The target is a nuclear transport factor 2 family protein from the bacterium Aurantimonas sp. CSK15Z-1, possibly one domain of a longer chain. Proteins of this family typically fold into a small cone of helices packed against a curved sheet. The binder is an antibody Fv, with a heavy chain (HC) and a light chain (LC). Every structure here is a model, and each rise or fall in binding is a computer prediction that no experiment has checked.

Target sequence: MSDIEFAVRRFVEAFNASDWSGLAGLLAEDVAYDPAGGERLIGRQAVHEHLALQARKGRRTLEDLAVFRTEDAPRAALECTLRLDAAPDGARTRRAAALFFDIDDGWISRITAYERPAG

Starting design: VH: QVQLQESGAELVRPGASVKLSCKASGYTFTDYSINWVKQRPGQGLEWIGNIYPGSGSTNYNQKFKDKATLTVDKSSNTAYIQLSSPTSEDSAVYYCTRINPEENYWGQGTTLTVSA VL: DIQLTQSPALMSASPGEKVTMTCSASSSVNPVYWYQQKPRSSPKPWIYLTSNLESGVPARFSGSGSGTSYSLTISSMEAEDAATYYCQQASSKPKTFGGGTKLELK

Computed backbone of the complex, before any changes:
Amino acid sequence: MSDIEFAVRRFVEAFNASDWSGLAGLLAEDVAYDPAGGERLIGRQAVHEHLALQARKGRRTLEDLAVFRTEDAPRAALECTLRLDAAPDGARTRRAAALFFDIDDGWISRITAYERPAG
Amino acid sequence: QVQLQESGAELVRPGASVKLSCKASGYTFTDYSINWVKQRPGQGLEWIGNIYPGSGSTNYNQKFKDKATLTVDKSSNTAYIQLSSPTSEDSAVYYCTRINPEENYWGQGTTLTVSA
Amino acid sequence: DIQLTQSPALMSASPGEKVTMTCSASSSVNPVYWYQQKPRSSPKPWIYLTSNLESGVPARFSGSGSGTSYSLTISSMEAEDAATYYCQQASSKPKTFGGGTKLELK
Repeated sequence: MSDIEFAVRRFVEAFNASDWSGLAGLLAEDVAYDPAGGERLIGRQAVHEHLALQARKGRRTLEDLAVFRTEDAPRAALECTLRLDAAPDGARTRRAAALFFDIDDGWISRITAYERPAG
Repeated sequence: QVQLQESGAELVRPGASVKLSCKASGYTFTDYSINWVKQRPGQGLEWIGNIYPGSGSTNYNQKFKDKATLTVDKSSNTAYIQLSSPTSEDSAVYYCTRINPEENYWGQGTTLTVSA
Repeated sequence: DIQLTQSPALMSASPGEKVTMTCSASSSVNPVYWYQQKPRSSPKPWIYLTSNLESGVPARFSGSGSGTSYSLTISSMEAEDAATYYCQQASSKPKTFGGGTKLELK
């Protein structure tokens, strides 16, 4: 298993378990996160707070995973479906999504997220 | 089984460039970075930098950017650290490591002595 | 650079004593790693992700902590535990180590 495969797998596991503390441990201290909507976030604390805030809107799950990696660089892309089970009634939506990762020694240093718009 | 086998002890004169090696086995060499760590006698540990064998991409501790050059030879699964213009402050044990959040492997270390 | 300060620098313990050593960070880190080093040997990975024991590490060892404060504890000192212990953070570059705690058998 490569550092890239390790980082992506652990990220998805923590995300799908809503384990935001565990997910933060996979991030470089100065991680840059470009969410699908809103401004860039810098640092583990900002990313942790953002993900926890998003979790108040409902449970988010990454499904239908396809992982792509570059041949010679520690970078990966994850194509997936983002499922939201919205609070309080559990209404479910699904959107095509992509996440791009830069990785350093298995710590994630950058995440760029894209989602297909609703509709 | 992952192994990092480092080259033998070196004795050099000040100014004579030196290159230490770390041969990796038991895994796909291009799948993981190699990190280098310095330990002076009776002192703590200092991270020098890392190198990704696939791309040759490096990250250096600013303290060592003018001292150390990290390279790899993919055909022999070997990582190298070259020390420019050695002084007595460069006398230390140099370790190569393979580390990520959950896995951590160390070579046995190479003792470098720079005699005045 | 994140500075890790280990305390105490030197300590002794008799067999059976509980041992606790600390690692303080200049800013918040997570996780912290611990190494055991004996003379003429490389550092041995000992505790990873703050609290998980490496394979072969005796159950008397434990790690804990969060934020800027971390500790390694030995519940009951044994002679083989005499060594120098280092903490490390690896999530912020440059990666940094603490100065070490030398634990001697009394």

Antibody numbering is sequential along each chain, not Kabat. The target's site combines its N-terminal segment (Met1 to Phe6), the Gly25 to Glu29 stretch, Arg44, the loop from Arg69 to Pro74, and a strand edge from Asp104 to Trp107. It is a mixed surface: acidic at Asp104 and Asp105, basic at Arg10, Arg44 and Arg69, and greasy at Phe6 and Trp107. In the starting model, HC covers the N-terminus and the 69–74 loop, while LC sits over Glu29, Arg44 and Trp107. LC Lys93 and Lys95 form salt bridges with target Asp104 and Asp105.

The first step makes two HC edits, S33N/S55T. Ser33, in CDR-H1, hydrogen-bonds to target Asp105; Ser55, in CDR-H2, only grazes Asp72. Predicted affinity is higher, so the pair becomes the current lead. Asn33 now hydrogen-bonds to both Asp104 and Asp105, Thr55 rests on Asp72, and HC Asn59 gains a hydrogen bond to Asp104. A larger polar side chain probably suits the acidic pair, though the two edits aren't separated.

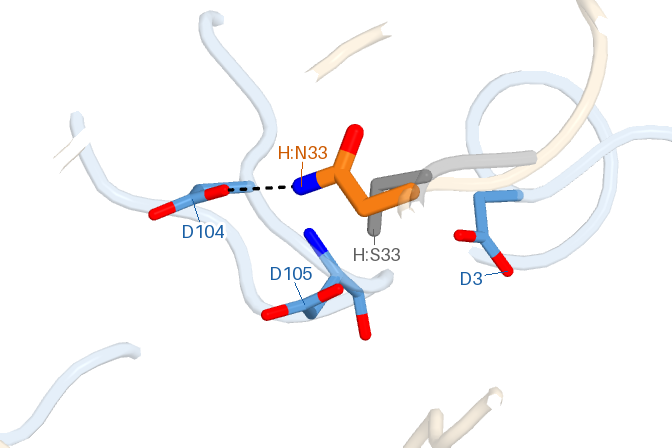
HC S33N near target Asp3, Asp104 and Asp105, with the old side chain gray, the new one orange and the target's residues blue. Each close-up shows one of several predicted models, with close polar atoms joined by dashes; only those that persist from model to model count as bonds in the text.

The next step pairs HC P101S with LC Y33N. Pro101, in CDR-H3, lies against target Phe6, Gly106 and Trp107; Tyr33, in CDR-L1, stacks its bulk on Trp107 too. The double edit does far worse in silico, and the current lead stays. The model can't place either new residue with confidence. Both are smaller and likely cover Trp107 less well, but the blame can't be divided yet.

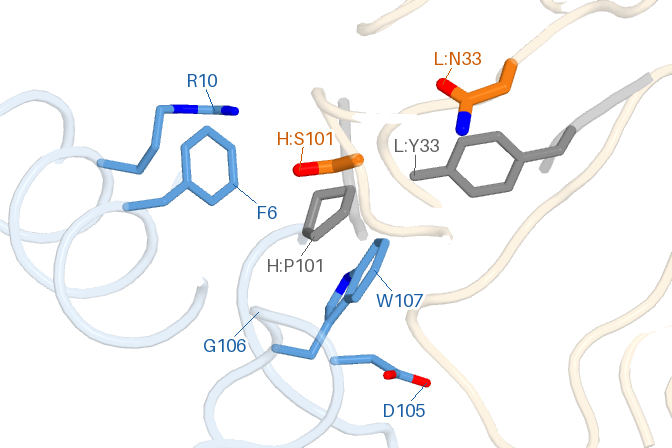
HC P101S and LC Y33N, with target Phe6, Arg10, Asp105, Gly106 and Trp107.

Now HC N59L comes with LC N30L. HC Asn59 hydrogen-bonds to target Asp104, while LC Asn30 uses its backbone to hydrogen-bond to Arg44. Computed binding goes down, and the lead is kept. Leu30 retains the backbone bond, but Leu59 hardly meets Asp104. A greasy side chain can't replace a hydrogen bond to an acid, which may explain the drop.

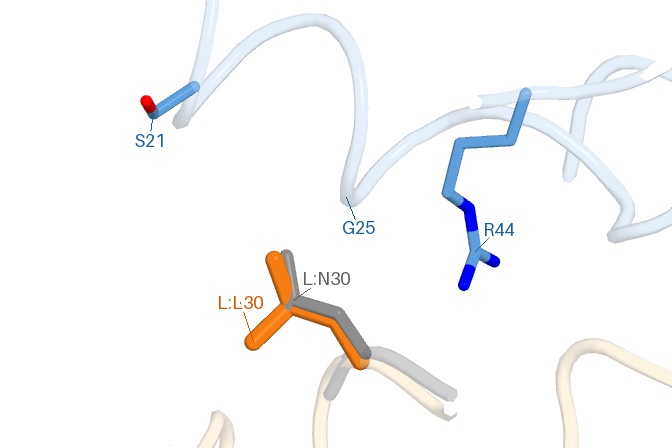
LC N30L with target Ser21, Gly25 and Arg44.

Position 59 is edited again, as HC N59R, together with LC S92L. Asn59 has the same Asp104 bond as before, and LC Ser92, in CDR-L3, rests on target Glu29. This one also ranks lower in the predictions and is dropped. On paper the contacts look good: Arg59 forms a salt bridge with Asp104, and Leu92 touches Glu29 and Asp30. LC Ser91 does lose its packing on Trp107, but the contacts don't clearly explain the result.

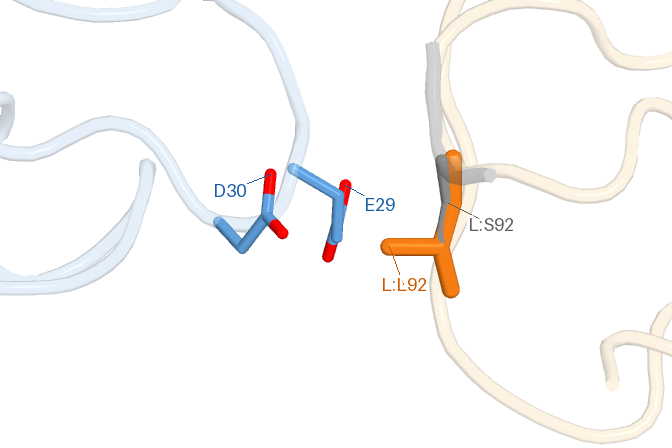
LC S92L with target Glu29 and Asp30.

HC E102Q and LC S91N go in together next. HC Glu102 forms a salt bridge with target Arg10 and packs on Phe6. LC Ser91 shares a backbone-to-backbone hydrogen bond with Glu29, hydrogen-bonds to Arg44 and touches Trp107. The predicted effect is strongly negative, so the lead is unchanged. Gln102 has only slight contact with Phe6 and Arg10, and Asn91 keeps all but the Arg44 bond. Losing the charge opposite Arg10 is a plausible cause, but the edits are not isolated.

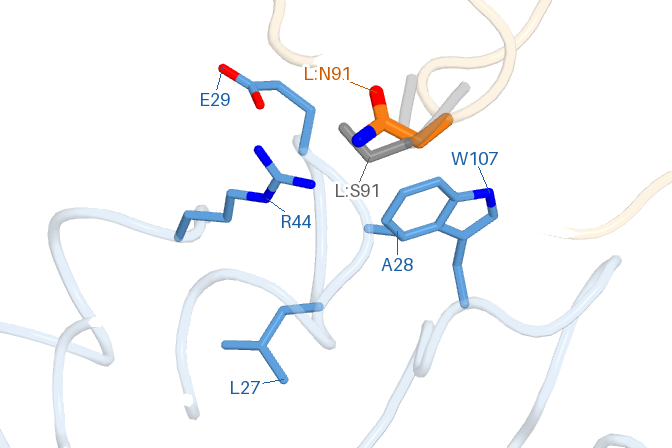
LC S91N with target Leu27, Ala28, Glu29, Arg44 and Trp107.

A single edit follows: HC D31N. Asp31, in CDR-H1, packs on target Ser2, pairs backbone to backbone with Asp3 and forms a salt bridge with Arg69. Predicted affinity is essentially level, and the lead isn't replaced. Asn31 keeps the first two contacts and swaps the salt bridge for a hydrogen bond to Arg69, so polarity here may matter more than full charge.

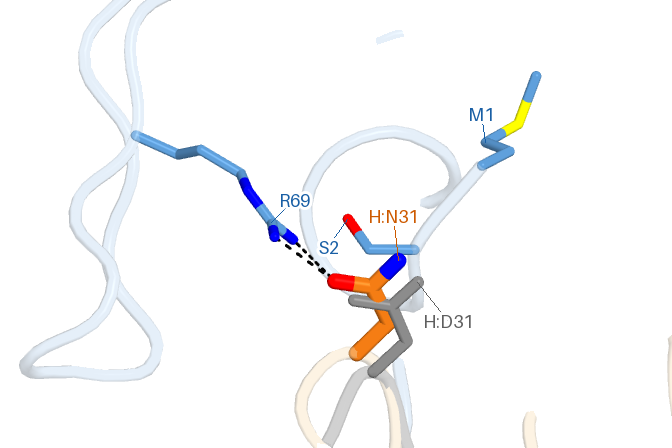
HC D31N with target Met1, Ser2 and Arg69.

HC P101S returns, this time alone. Pro101 still covers Phe6, Gly106 and Trp107. It underperforms by a wide margin in silico and is not carried forward. Ser101 again has no reliable modelled position. So this edit is damaging by itself in the predictions, probably because serine is too small to fill the space; what LC Y33N added earlier remains unknown.

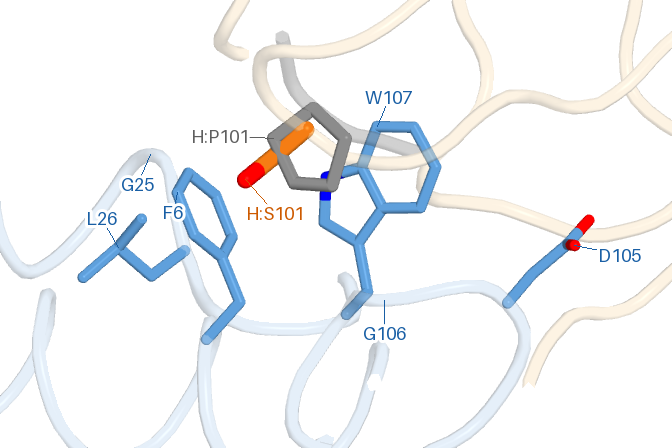
HC P101S with target Phe6, Gly25, Leu26, Asp105, Gly106 and Trp107.

HC D31I/Y32F changes two neighbors in CDR-H1. Asp31 has the contacts described above; Tyr32 hydrogen-bonds through its side chain to the backbone of Met1 and packs on Met1, Ser2 and Asp3. Computed binding falls sharply, and the lead holds. Ile31 keeps only Ser2, losing both Asp3 and Arg69, while Phe32 still packs on Ser2 and Asp3. Ile31 can't offer Arg69 a polar partner, so it is the likelier culprit, though this step alone can't prove it.

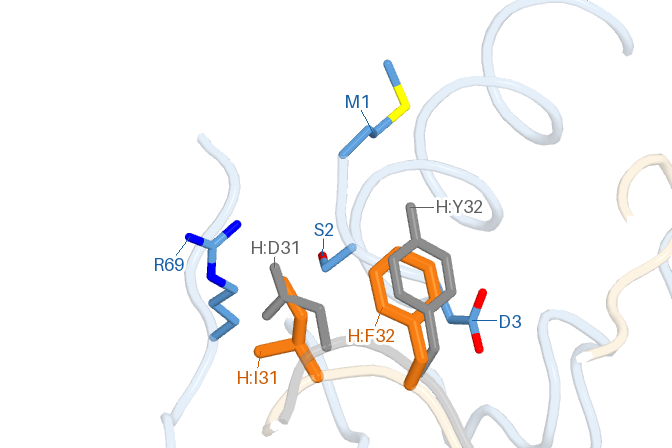
HC D31I and Y32F with target Met1, Ser2, Asp3 and Arg69.

Position 101 comes up once more, with HC P101R replacing the same proline and its contacts with Phe6, Gly106 and Trp107. This version outperforms the lead in silico and takes its place. The Arg101 side chain hydrogen-bonds to the backbone of Gly25 and packs on Leu26, Gly106 and Trp107, and its backbone pairs with Asp105. LC Ser91 loses its bond to Arg44. Arginine's long, polar side chain probably lets it span more of this surface.

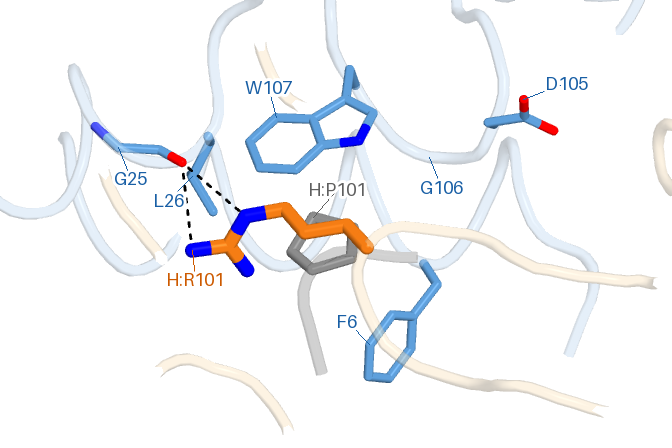
HC P101R with target Phe6, Gly25, Leu26, Asp105, Gly106 and Trp107.

On this new lead, the step is HC Y32F/T55S. Tyr32 hydrogen-bonds to the backbone of Met1 and packs on Asp3; Thr55 packs on Ala73. Predicted affinity is higher again, and the pair is carried forward. Phe32 still packs on Asp3, Ser55 has only faint contact with Glu71 and Asp72, and HC Tyr52 gains packing and a hydrogen bond at Glu71. Phe32 keeps the aromatic ring, so losing the hydroxyl may cost little, but which edit helps is unresolved.

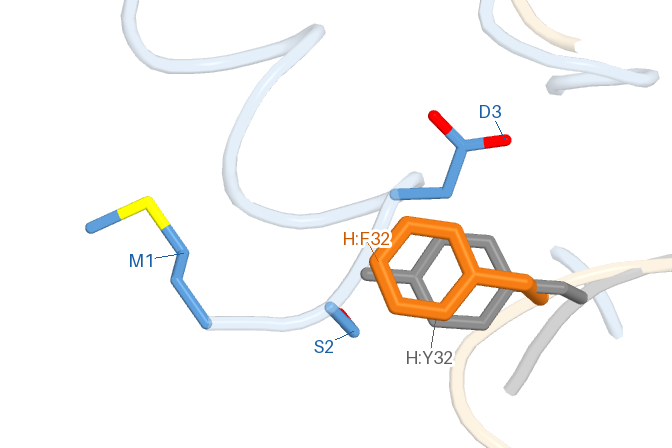
HC Y32F with target Met1, Ser2 and Asp3.

LC S91D is tried alone. Ser91 hydrogen-bonds to target Glu29 through both backbone and side chain, and packs on Glu29 and Trp107. The design ranks far lower in the predictions, leaving the lead in place. Asp91 gains a salt bridge with Arg44 and keeps the backbone pairing, but loses the other Glu29 contacts. Putting a negative charge beside Glu29 likely outweighs the gain.

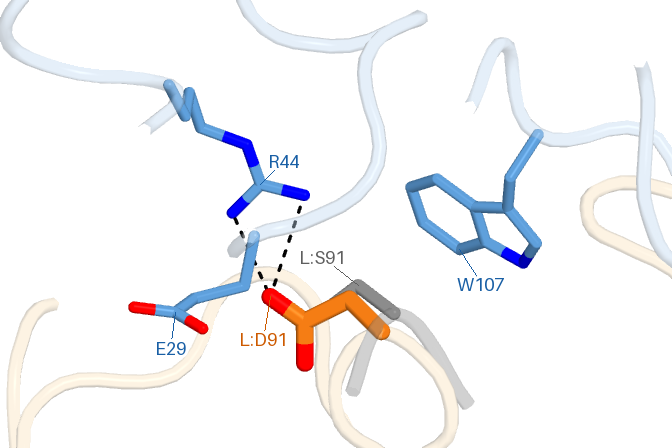
LC S91D with target Glu29, Arg44 and Trp107.

HC F32H tests the ring that packs on Asp3. The predicted effect is close to nil, so the lead stays. His32 still packs on Asp3 and adds a hydrogen bond to it. Both side chains are aromatic, which may be why they score alike.

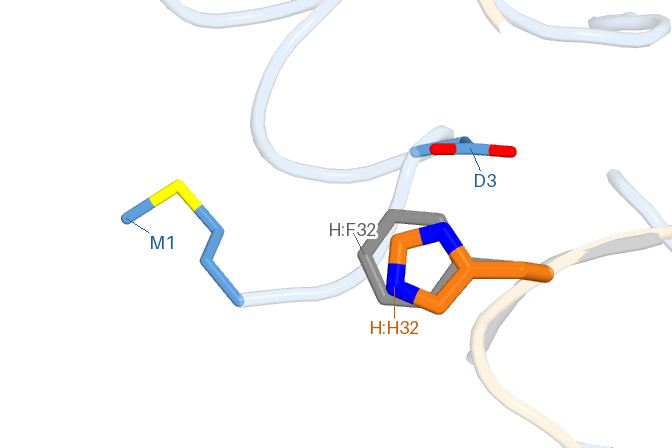
HC F32H with target Met1 and Asp3.

HC F32I replaces the same ring with a branched aliphatic chain. Computed binding goes down, and the edit is discarded. Ile32 still packs on Asp3, but HC Asp31 loses its backbone pairing there, and Tyr52 loses hydrogen bonds to Arg69 and the Glu71 backbone. A flat aromatic seems to suit this spot better.

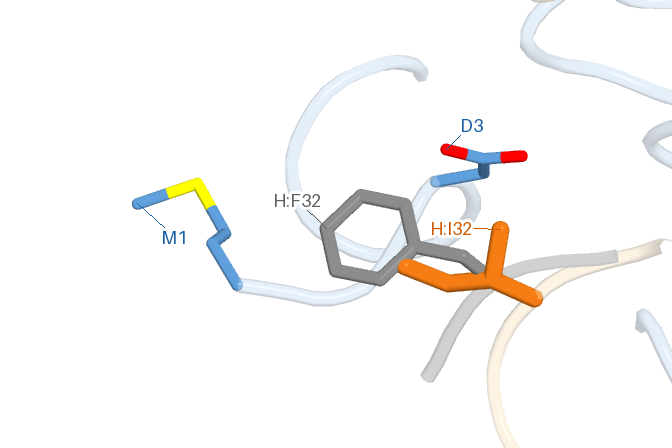
HC F32I with target Met1 and Asp3.

HC N59A is combined with LC P31I. Asn59 hydrogen-bonds to Asp104, and LC Pro31 packs on Trp107. The pair fares much worse in silico and is rejected. Ala59 makes no steady contact with the target, whereas Ile31 still packs on Trp107. Losing the polar group facing Asp104 is the likelier problem.

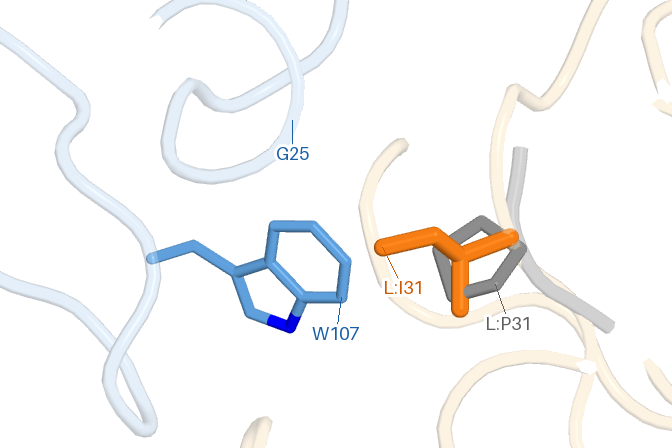
LC P31I with target Gly25 and Trp107.

LC P31I then reappears with LC Y33F. Pro31 packs on Trp107, and Tyr33 now only brushes it. Predicted affinity is about the same, so the lead remains. Ile31 and Phe33 both pack on Trp107, while nearby contacts with Glu29 and Arg44 reshuffle. Greasy side chains plausibly suit the tryptophan, and the result makes P31I a less likely cause of the previous drop.

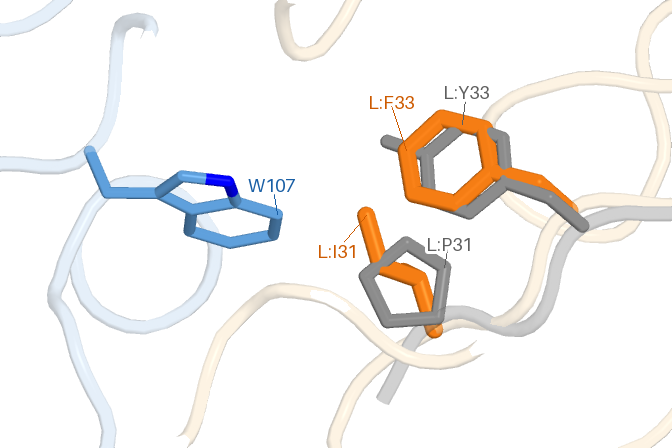
LC P31I and Y33F with target Trp107.

The overall best is therefore the lead set by HC Y32F/T55S, predicted to bind far better than the starting design. It differs from the start by HC Y32F, S33N and P101R, since position 55 is back to serine.

Final design: VH: QVQLQESGAELVRPGASVKLSCKASGYTFTDFNINWVKQRPGQGLEWIGNIYPGSGSTNYNQKFKDKATLTVDKSSNTAYIQLSSPTSEDSAVYYCTRINREENYWGQGTTLTVSA VL: DIQLTQSPALMSASPGEKVTMTCSASSSVNPVYWYQQKPRSSPKPWIYLTSNLESGVPARFSGSGSGTSYSLTISSMEAEDAATYYCQQASSKPKTFGGGTKLELK

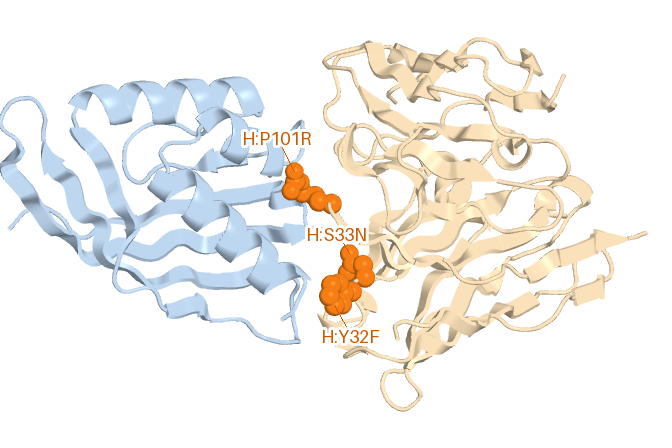
The whole final complex, target pale blue and binder pale orange, with side chains that differ from the start as orange spheres.

For this target, the predictions favor a polar HC CDR-H1 and CDR-H2 facing the acidic strand: Asn33 and Asn59 near Asp104 and Asp105. Leu, Arg and Ala at 59 all came in losing pairs, so that preference is likely rather than proven. HC 31 wants a polar partner for Arg69, either Asp or Asn, and HC 32 wants an aromatic, with Phe and His level and Ile worse. HC 101 favors a long arginine over proline and tolerates serine worst. HC Glu102 is best kept opposite Arg10, though its only test was in a pair. On LC, keep Ser91 and avoid an acid there, beside Glu29; around Trp107, Pro or Ile at 31 and Tyr or Phe at 33 look interchangeable. LC Lys93 and Lys95 were never varied, but their modelled salt bridges with Asp104 and Asp105 fit the same pattern and are sensible to leave alone.